Designing a minibinder against a Methanomicrobiales GST N-terminal domain

This site on a GST N-terminal domain-containing protein from Methanomicrobiales mixes hydrophobic side chains with arginines and glutamines. A binder must cover the nonpolar surface while leaving the charged and polar groups either paired or in water. Every judgment of binding here comes from calculations on modelled structures, with nothing measured experimentally.

Target sequence: MIPIVYTLDVCPNCERLKTALTEAGIEFEERDMQTRDSLVDLRCRACFAQEAPVLMTEKNVYESREIFTPDGCVYPGILAALRP

Starting minibinder: NFLTELVLKILGHGPVSNFDFKLLVSLFQDVSLRDIEDIIRMARENGISERNIRFLERVYEEVKRQR

Computed backbone of the complex, before any changes:
Amino acid sequence: MIPIVYTLDVCPNCERLKTALTEAGIEFEERDMQTRDSLVDLRCRACFAQEAPVLMTEKNVYESREIFTPDGCVYPGILAALRP
Amino acid sequence: NFLTELVLKILGHGPVSNFDFKLLVSLFQDVSLRDIEDIIRMARENGISERNIRFLERVYEEVKRQR
């Protein structure tokens, strides 16, 4: 499964995540978080986040708090898990 | 059915959000009013909190208003 980044409008952390994935060479799909299809997919995976980004992978669904260190950097373990 | 199971999963989680309101209104547009009433009855039978039953009733009223 290609990772999916769920985003909202005006989302600096969404841009930080997308930049980190791109720089790590990780292919991903971007989807609007608030569409019907996105919310169905998120709720089916038991994700009830109200903030973007949300990162959906085959194994995990990461909410913003789980993606970023307190300093605003993407946890290296997430990038390591997704690298080829 | 899938819709009923999804509704119960959302409402059984706990706090609901405006995302859930918009989602359920959208999903219910193509569902008969009788079927929505059946889903509400099932939610009560499955022990969904009174707060979340009231939320589901607000969704139902919005669907009726839009028709």
């Amino acid at each position: 499964m290609i990772p999916i980044v769920y985003t909202l409008d005006v989302c600096p952390n969404c841009e930080r995540l997308k930049t980190a994935l791109t720089e790590a060479g990780i292919e991903f799909e971007e989807r609007d978080m608030q569409t019907r299809d996105s919310l169905v997919d998120l709720r089916c995976r038991a994700c009830f986040a109200q903030e973007a980004p949300v990162l959906m992978t085959e194994k995990n669904v990461y909410e913003s708090r789980e993606i970023f260190t307190p300093d605003g950097c993407v946890y290296p373990g997430i990038l390591a898990a997704l690298r080829p | 059915n899938f819709l009923t199971e999804l509704v119960l999963k959302i409402l059984g989680h706990g706090p609901v959000s405006n995302f859930d309101f918009k989602l359920l209104v959208s999903l219910f547009q193509d569902v008969s009013l009788r079927d929505i009433e059946d889903i509400i009855r099932m939610a009560r039978e499955n022990g969904i909190s009174e707060r979340n039953i009231r939320f589901l009733e607000r969704v139902y009223e919005e669907v009726k208003r839009q028709r």

The binder's first helix sets Phe2 against target Cys44, Leu6 and Ile10 against target Arg43, and His13 against target Phe48, while its Lys9 hydrogen-bonds to the Cys44 backbone. Binder Ser17, in a loop, rests on target Gln50. From the binder's second helix, Phe19 meets target Leu8, Leu39 and Gln50, Asp20 forms a salt bridge with target Arg43, and Leu23 and Leu27 together cover target Arg36, Leu39 and Val40. All mutations are in the binder, and each design is built from and compared with the best so far, the incumbent.

Design 1 changes phenylalanine 19 to tyrosine, and the predicted effect is strongly negative. The ring keeps target Leu39 and Gln50 but trades Leu8 for Gln34, and binder Lys9 loses its hydrogen bond. The added hydroxyl may be unwelcome beside the nonpolar Leu8.

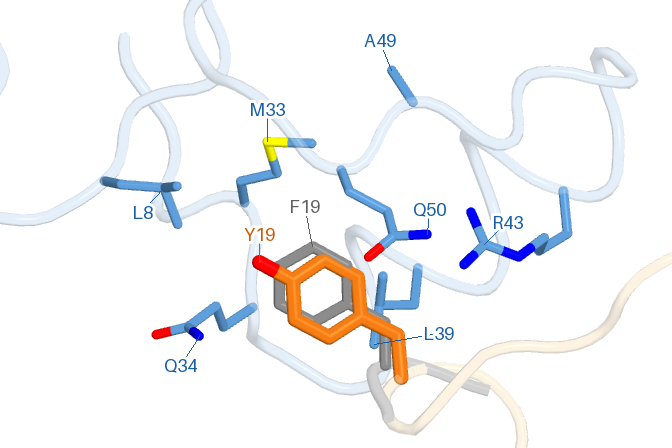
Phenylalanine 19 (old side chain, gray) to tyrosine (new, orange), with target residues in blue, including Leu8, Gln34, Leu39 and Gln50. Only one of the repeated predictions is pictured each time, with dashes for its possible hydrogen bonds; the text follows the consensus of the predictions, so the two can differ.

Design 2 combines phenylalanine 19 to leucine with methionine 42 to aspartate and is a poorer predicted binder. Leu19 also exchanges target Leu8 for Gln34, while binder Lys9 gives up its hydrogen bond and leans on target Phe48. Position 42 has no lasting target contact in either form, so Leu19 is the likelier cause, though it is not isolated here.

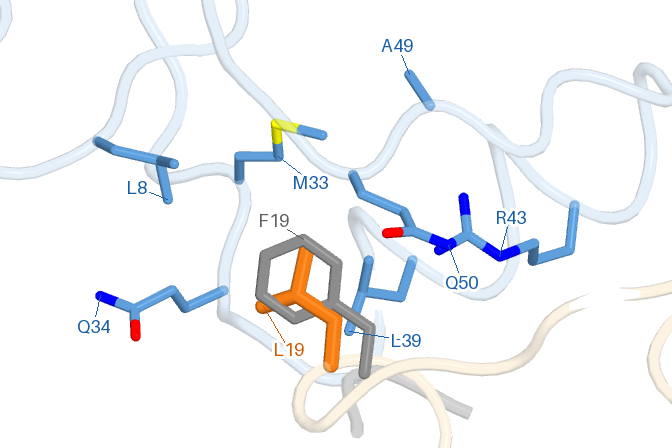
Phenylalanine 19 to leucine, with target Leu8, Gln34, Leu39 and Gln50.

With leucine 6 to isoleucine and aspartate 20 to valine, design 3 is a much poorer predicted binder. It cannot be placed reliably on the target. Both original residues meet target Arg43, and valine cannot form a salt bridge, but the altered branching at position 6 may also contribute.

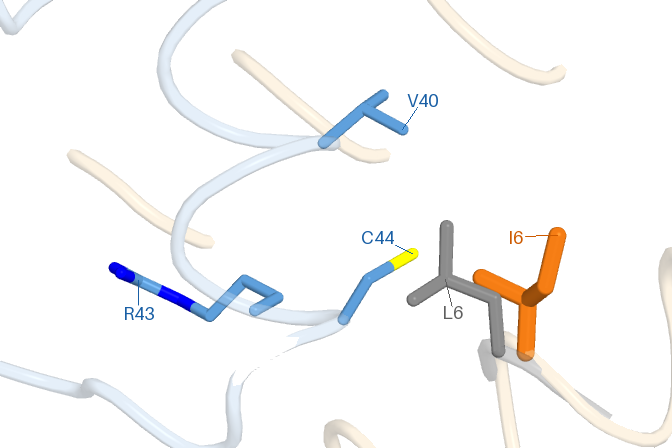
Leucine 6 to isoleucine, overlaid on the earlier pose, with target Val40, Arg43 and Cys44.

Serine 26 to glycine, in design 4, has a large negative predicted effect. Both residues only graze target Arg36, so contacts do not explain it. Glycine's flexibility may destabilize the second helix.

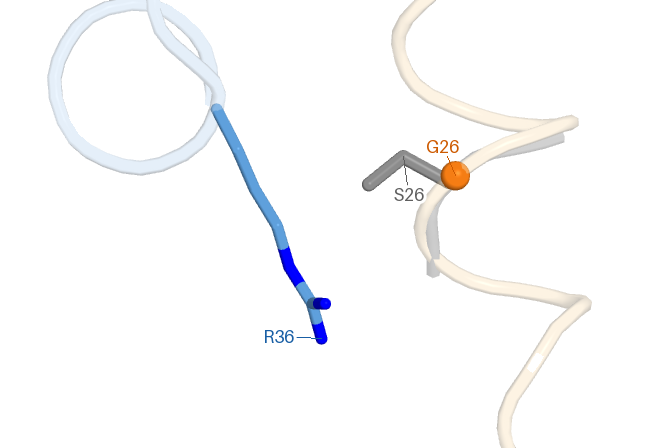
Serine 26 to glycine, beside target Arg36.

Design 5 mutates arginine 51 to glutamate, with a neutral predicted effect. Neither residue on this fourth helix engages the target, which may be why reversing the charge is tolerated. The starting design remains the incumbent.

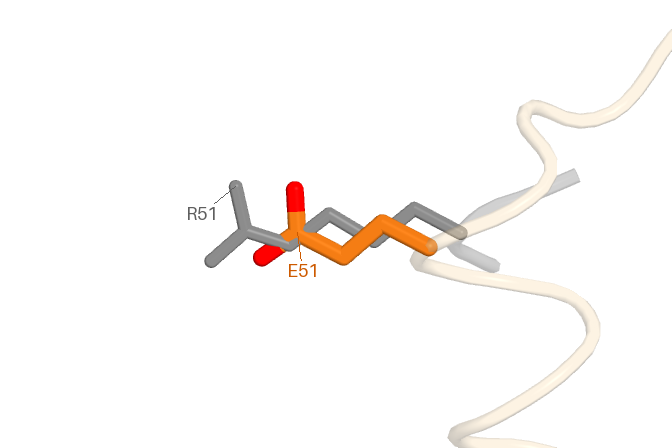
Arginine 51 to glutamate, with no target residue close enough to draw.

Leucine 23 to aspartate makes design 6 a far poorer predicted binder. The leucine lies against target Arg36 and Leu39, whereas the mutant has no dependable binding mode. Despite the nearby arginine, this spot appears to need nonpolar packing, and burying a carboxylate is costly.

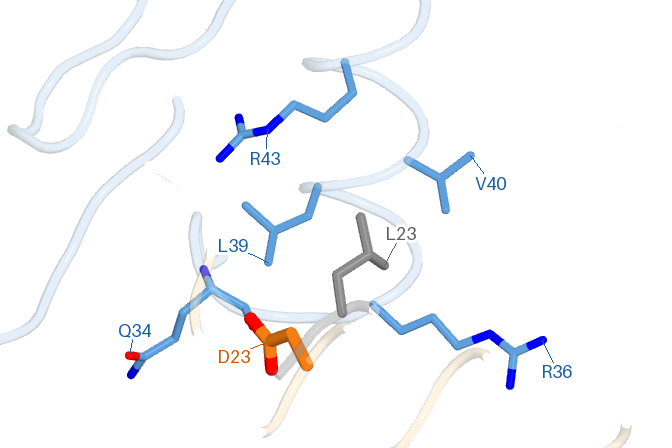
Leucine 23 to aspartate, overlaid on the earlier pose, with target Arg36, Leu39 and Val40.

Design 7 pairs lysine 22 to methionine with glutamine 29 to asparagine, and the predicted effect is positive. Neither original residue, both in the second helix, holds a target contact. Met22 now brushes target Gln34, Asn29 stays clear, and binder Ser26 gains hydrogen bonding to target Arg36, partly through backbone. That bonding may explain the gain, but neither mutation can be credited alone. Both carry forward in the new incumbent.

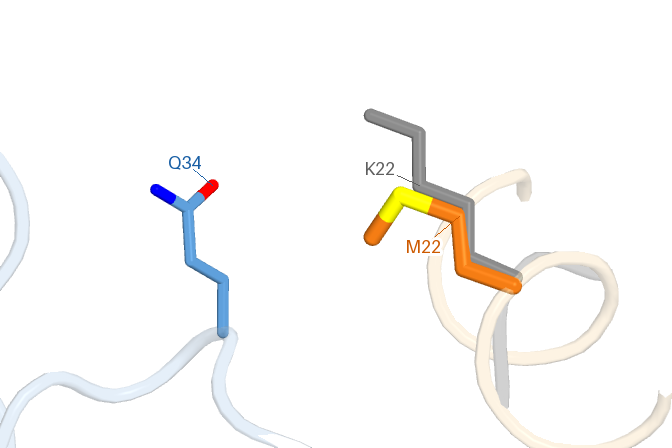
Lysine 22 to methionine, beside target Gln34.

Design 8 makes phenylalanine 19 to leucine on its own and is a much poorer predicted binder. The incumbent's ring reaches target Leu8, Gln34, Leu39 and Gln50, but leucine retains only Leu39 and Gln50. Binder Phe2 also loses a contact with target Val40. Leucine seems too small to span the ring's site.

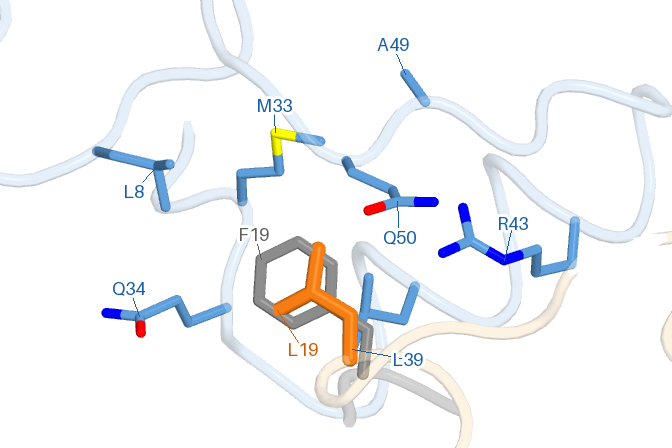
Phenylalanine 19 to leucine, among target Leu8, Gln34, Leu39 and Gln50.

For leucine 27 to glutamine, design 9, the predicted effect is sharply negative. Packing against target Arg36 and Val40 gives way to an uncertain placement of the binder. A polar amide is probably a poor partner for the valine and the arginine's hydrocarbon stem.

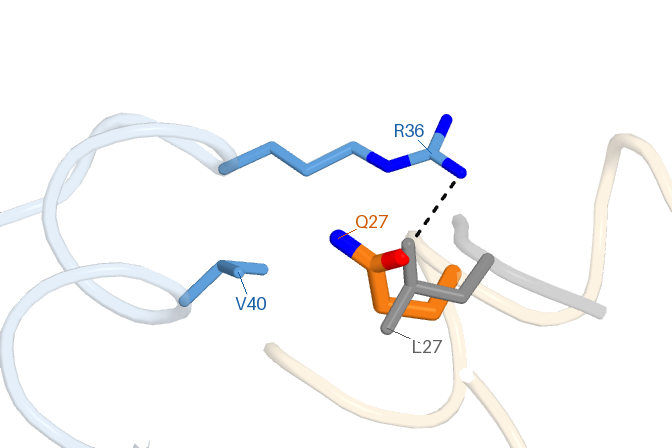
Leucine 27 to glutamine, with target Arg36 and Val40.

Design 10, aspartate 35 to arginine, leaves predicted binding about the same. This third-helix position makes no persistent target contact with either charge, and the mutation is not kept.

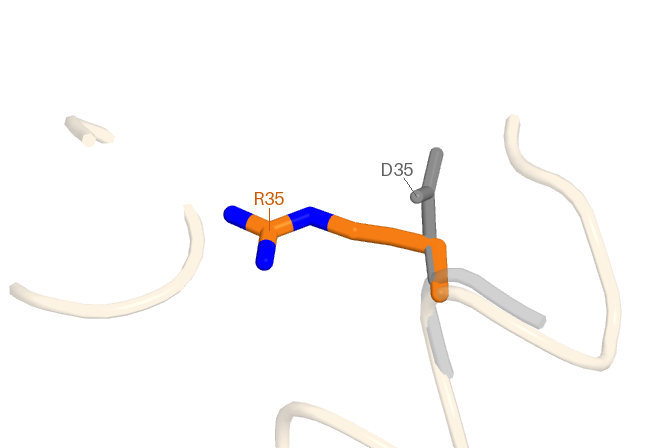
Aspartate 35 to arginine, with no target residue within drawing range.

Phenylalanine 21 to arginine makes design 11 a better predicted binder and the new incumbent. Neither side chain holds on to the target, so the contacts offer no explanation. Arginine may simply suit an outward-facing part of the second helix better than a hydrophobic ring does.

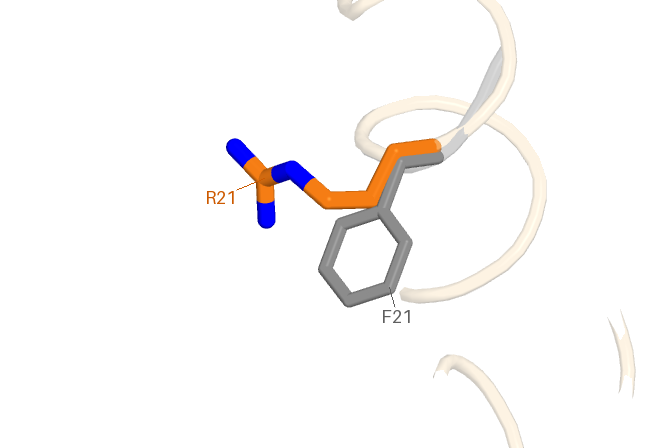
Phenylalanine 21 to arginine, with no target residue near enough to show.

Design 12 repeats phenylalanine 19 to leucine on this background, and the predicted effect is again strongly negative. As before, position 19 loses target Leu8 and Gln34, and binder Phe2 loses target Val40.

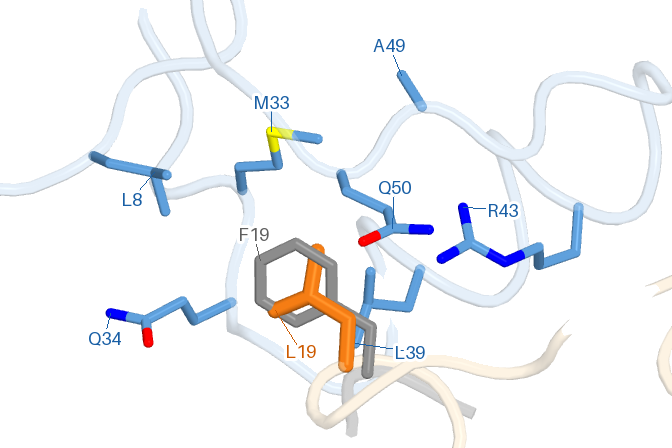
Phenylalanine 19 to leucine, near target Leu8, Gln34, Leu39 and Gln50.

Design 13 revisits phenylalanine 19 to tyrosine and is a poorer predicted binder. Tyrosine preserves the contacts with target Gln34, Leu39 and Gln50 and drops only Leu8, which strengthens the inference that reaching Leu8 matters.

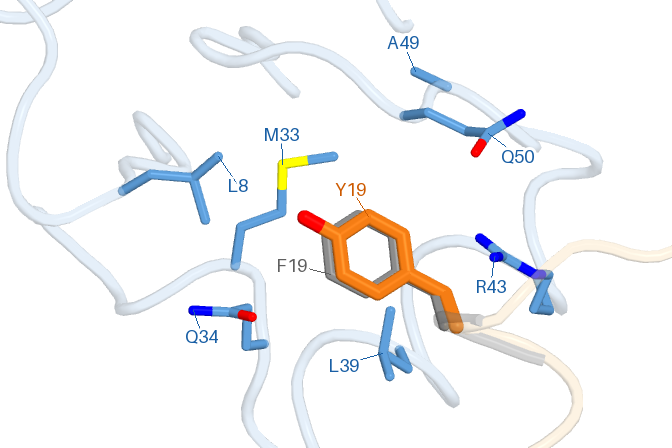
Phenylalanine 19 to tyrosine, with target Leu8, Gln34, Leu39 and Gln50.

Isoleucine 10 to leucine joins phenylalanine 19 to tyrosine in design 14, with a large negative predicted effect. In the incumbent, Ile10 sits against target Arg43 and Phe48, but the mutant yields no trustworthy complex. Reshaping position 10 may compound the cost of tyrosine, although its own effect is untested.

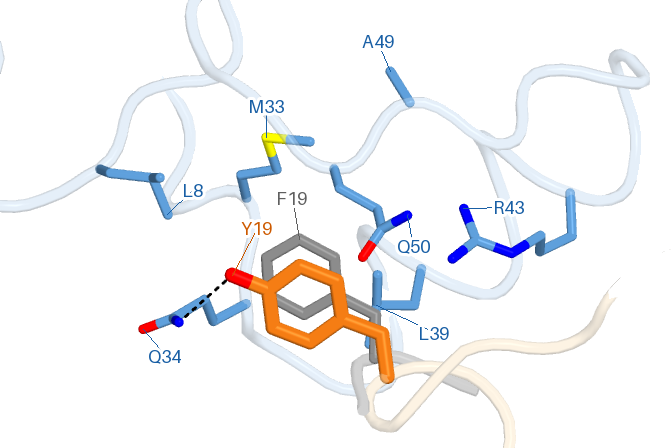
Phenylalanine 19 to tyrosine, with target Leu8, Met33, Leu39 and Gln50.

Design 15 changes serine 17 to glycine and is a better predicted binder. This loop position now only skims target Gln50, which gains a hydrogen bond from binder Asp20. Binder Phe19 adds target Met33 and binder Lys9 adds target Ala46, though binder Phe2 leaves target Val40. A smaller, more flexible loop residue may let its neighbors settle closer. Gly17 enters the incumbent.

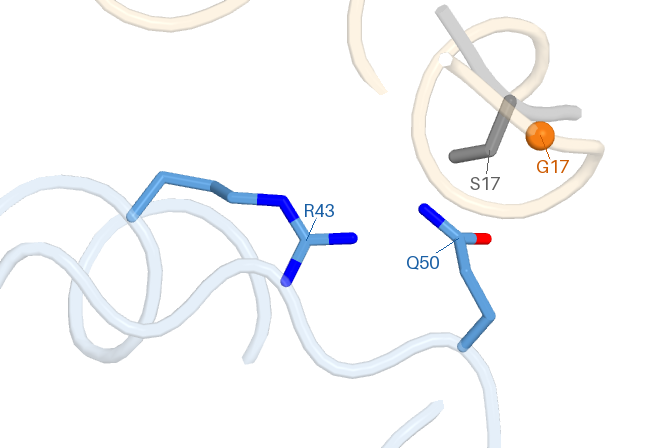
Serine 17 to glycine, with target Arg43 and Gln50.

Design 16 carries isoleucine 10 to methionine and glycine 17 to proline, and the predicted effect is strongly negative. Ile10 touches target Arg43 and Gly17 skims target Gln50, but the mutant's placement is unresolved. Proline may restrict the loop, methionine may fit badly, or both.

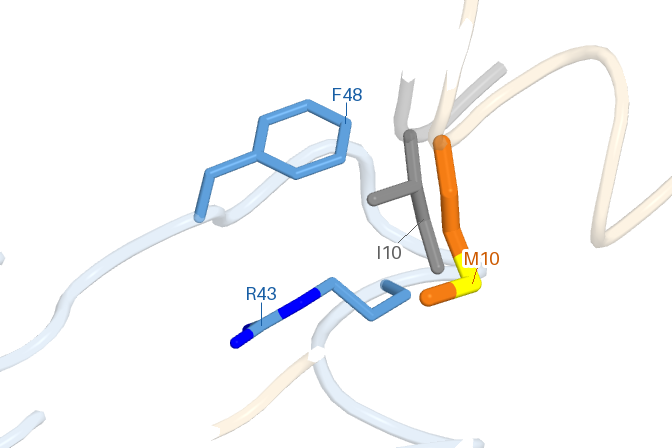
Isoleucine 10 to methionine, overlaid on the earlier pose, with target Arg43 and Phe48.

Methionine 22 to leucine, design 17, makes little predicted difference. The faint contact with target Gln34 disappears, suggesting that it contributes little. The incumbent keeps Met22.

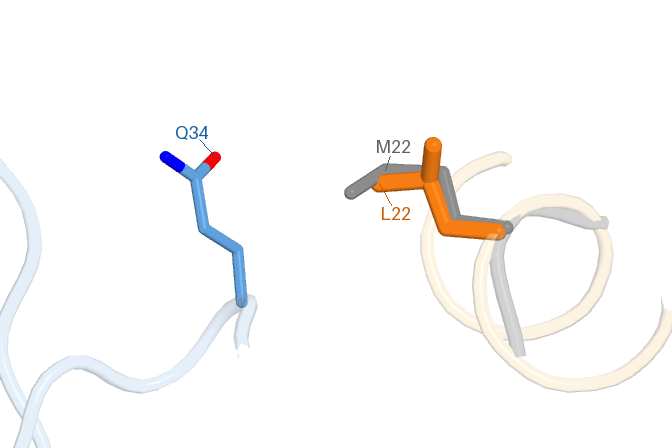
Methionine 22 to leucine, beside target Gln34.

Design 18 combines valine 16 to isoleucine with phenylalanine 19 to tyrosine and is a far poorer predicted binder. Loop position 16 loses its light touch on target Gln50. Tyr19 gains a backbone hydrogen bond with that glutamine but again misses target Leu8. Binder Leu6 picks up target Val40, while binder Lys9 loses target Ala46. The result fits the earlier tyrosine designs, though Ile16 may share responsibility.

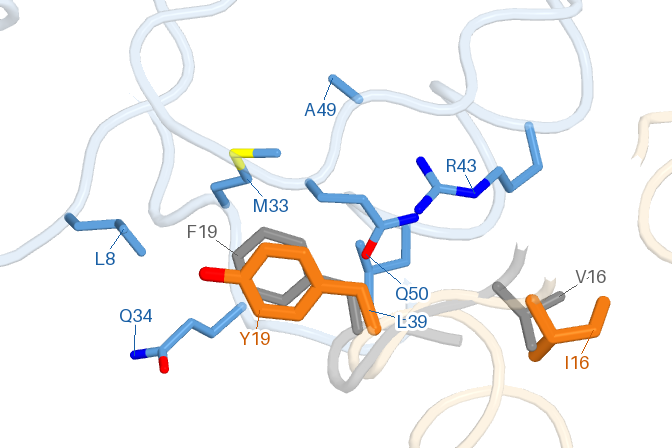
Valine 16 to isoleucine and phenylalanine 19 to tyrosine, with target Leu8, Met33, Leu39 and Gln50.

In design 19, aspartate 20 to glutamate has a large negative predicted effect. The salt bridge to target Arg43 and hydrogen bond to target Gln50 both survive, while binder Ile10 gains target Phe48 and binder Lys9 loses target Ala46. These shifts hardly explain so large a drop. The longer side chain may make the same bonds under strain.

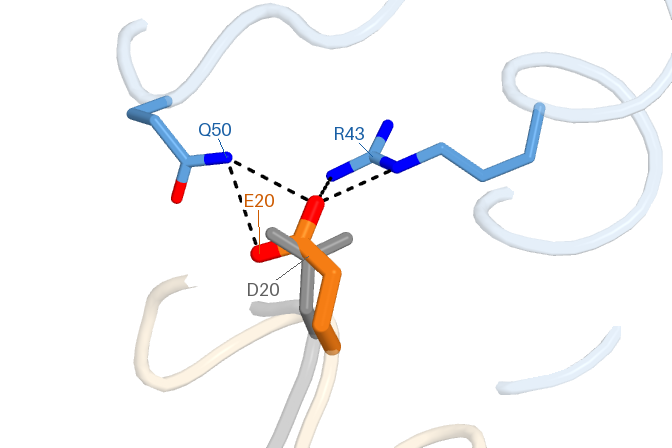
Aspartate 20 to glutamate, with target Arg43 and Gln50.

The best overall is design 15, a far better predicted binder than the start, with a confidently modelled interface. It carries serine 17 to glycine, phenylalanine 21 to arginine, lysine 22 to methionine and glutamine 29 to asparagine.

Final sequence: NFLTELVLKILGHGPVGNFDRMLLVSLFNDVSLRDIEDIIRMARENGISERNIRFLERVYEEVKRQR

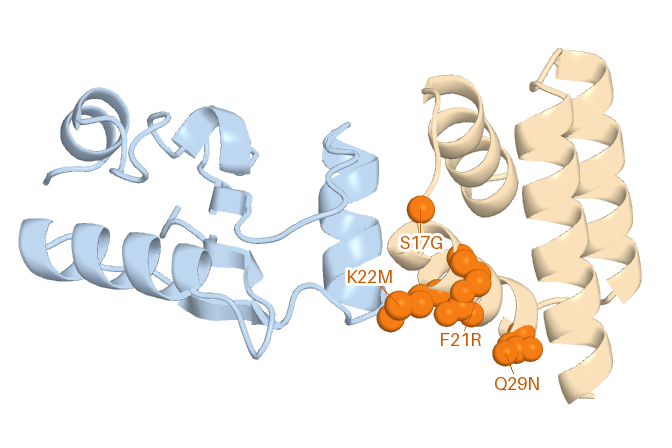
The final complex, with the target pale blue, the binder pale orange and side chains that differ from the start as orange spheres.

The predictions favor a binder whose second helix presents phenylalanine at 19 to target Leu8, Met33, Gln34, Leu39 and Gln50, with leucines at 23 and 27 along target Arg36. Around this hydrophobic center, they favor polar partners for the target's arginines: a short carboxylate at binder position 20 for Arg43, and binder Ser26 for Arg36, which also forms a salt bridge with binder Asp30 in the final model. The binder's Phe2, Leu6, Lys9, Ile10 and His13 cover target Arg43, Cys44, Ala46 and Phe48, though none is mutated alone. Glycine is favored in the binder's loop at 17, as is arginine off the interface at 21, while charge reversals at 35 and 51 matter little. The predictions argue against tyrosine or leucine at 19, a longer acid at 20, aspartate at 23, glutamine at 27 and glycine within the helix at 26.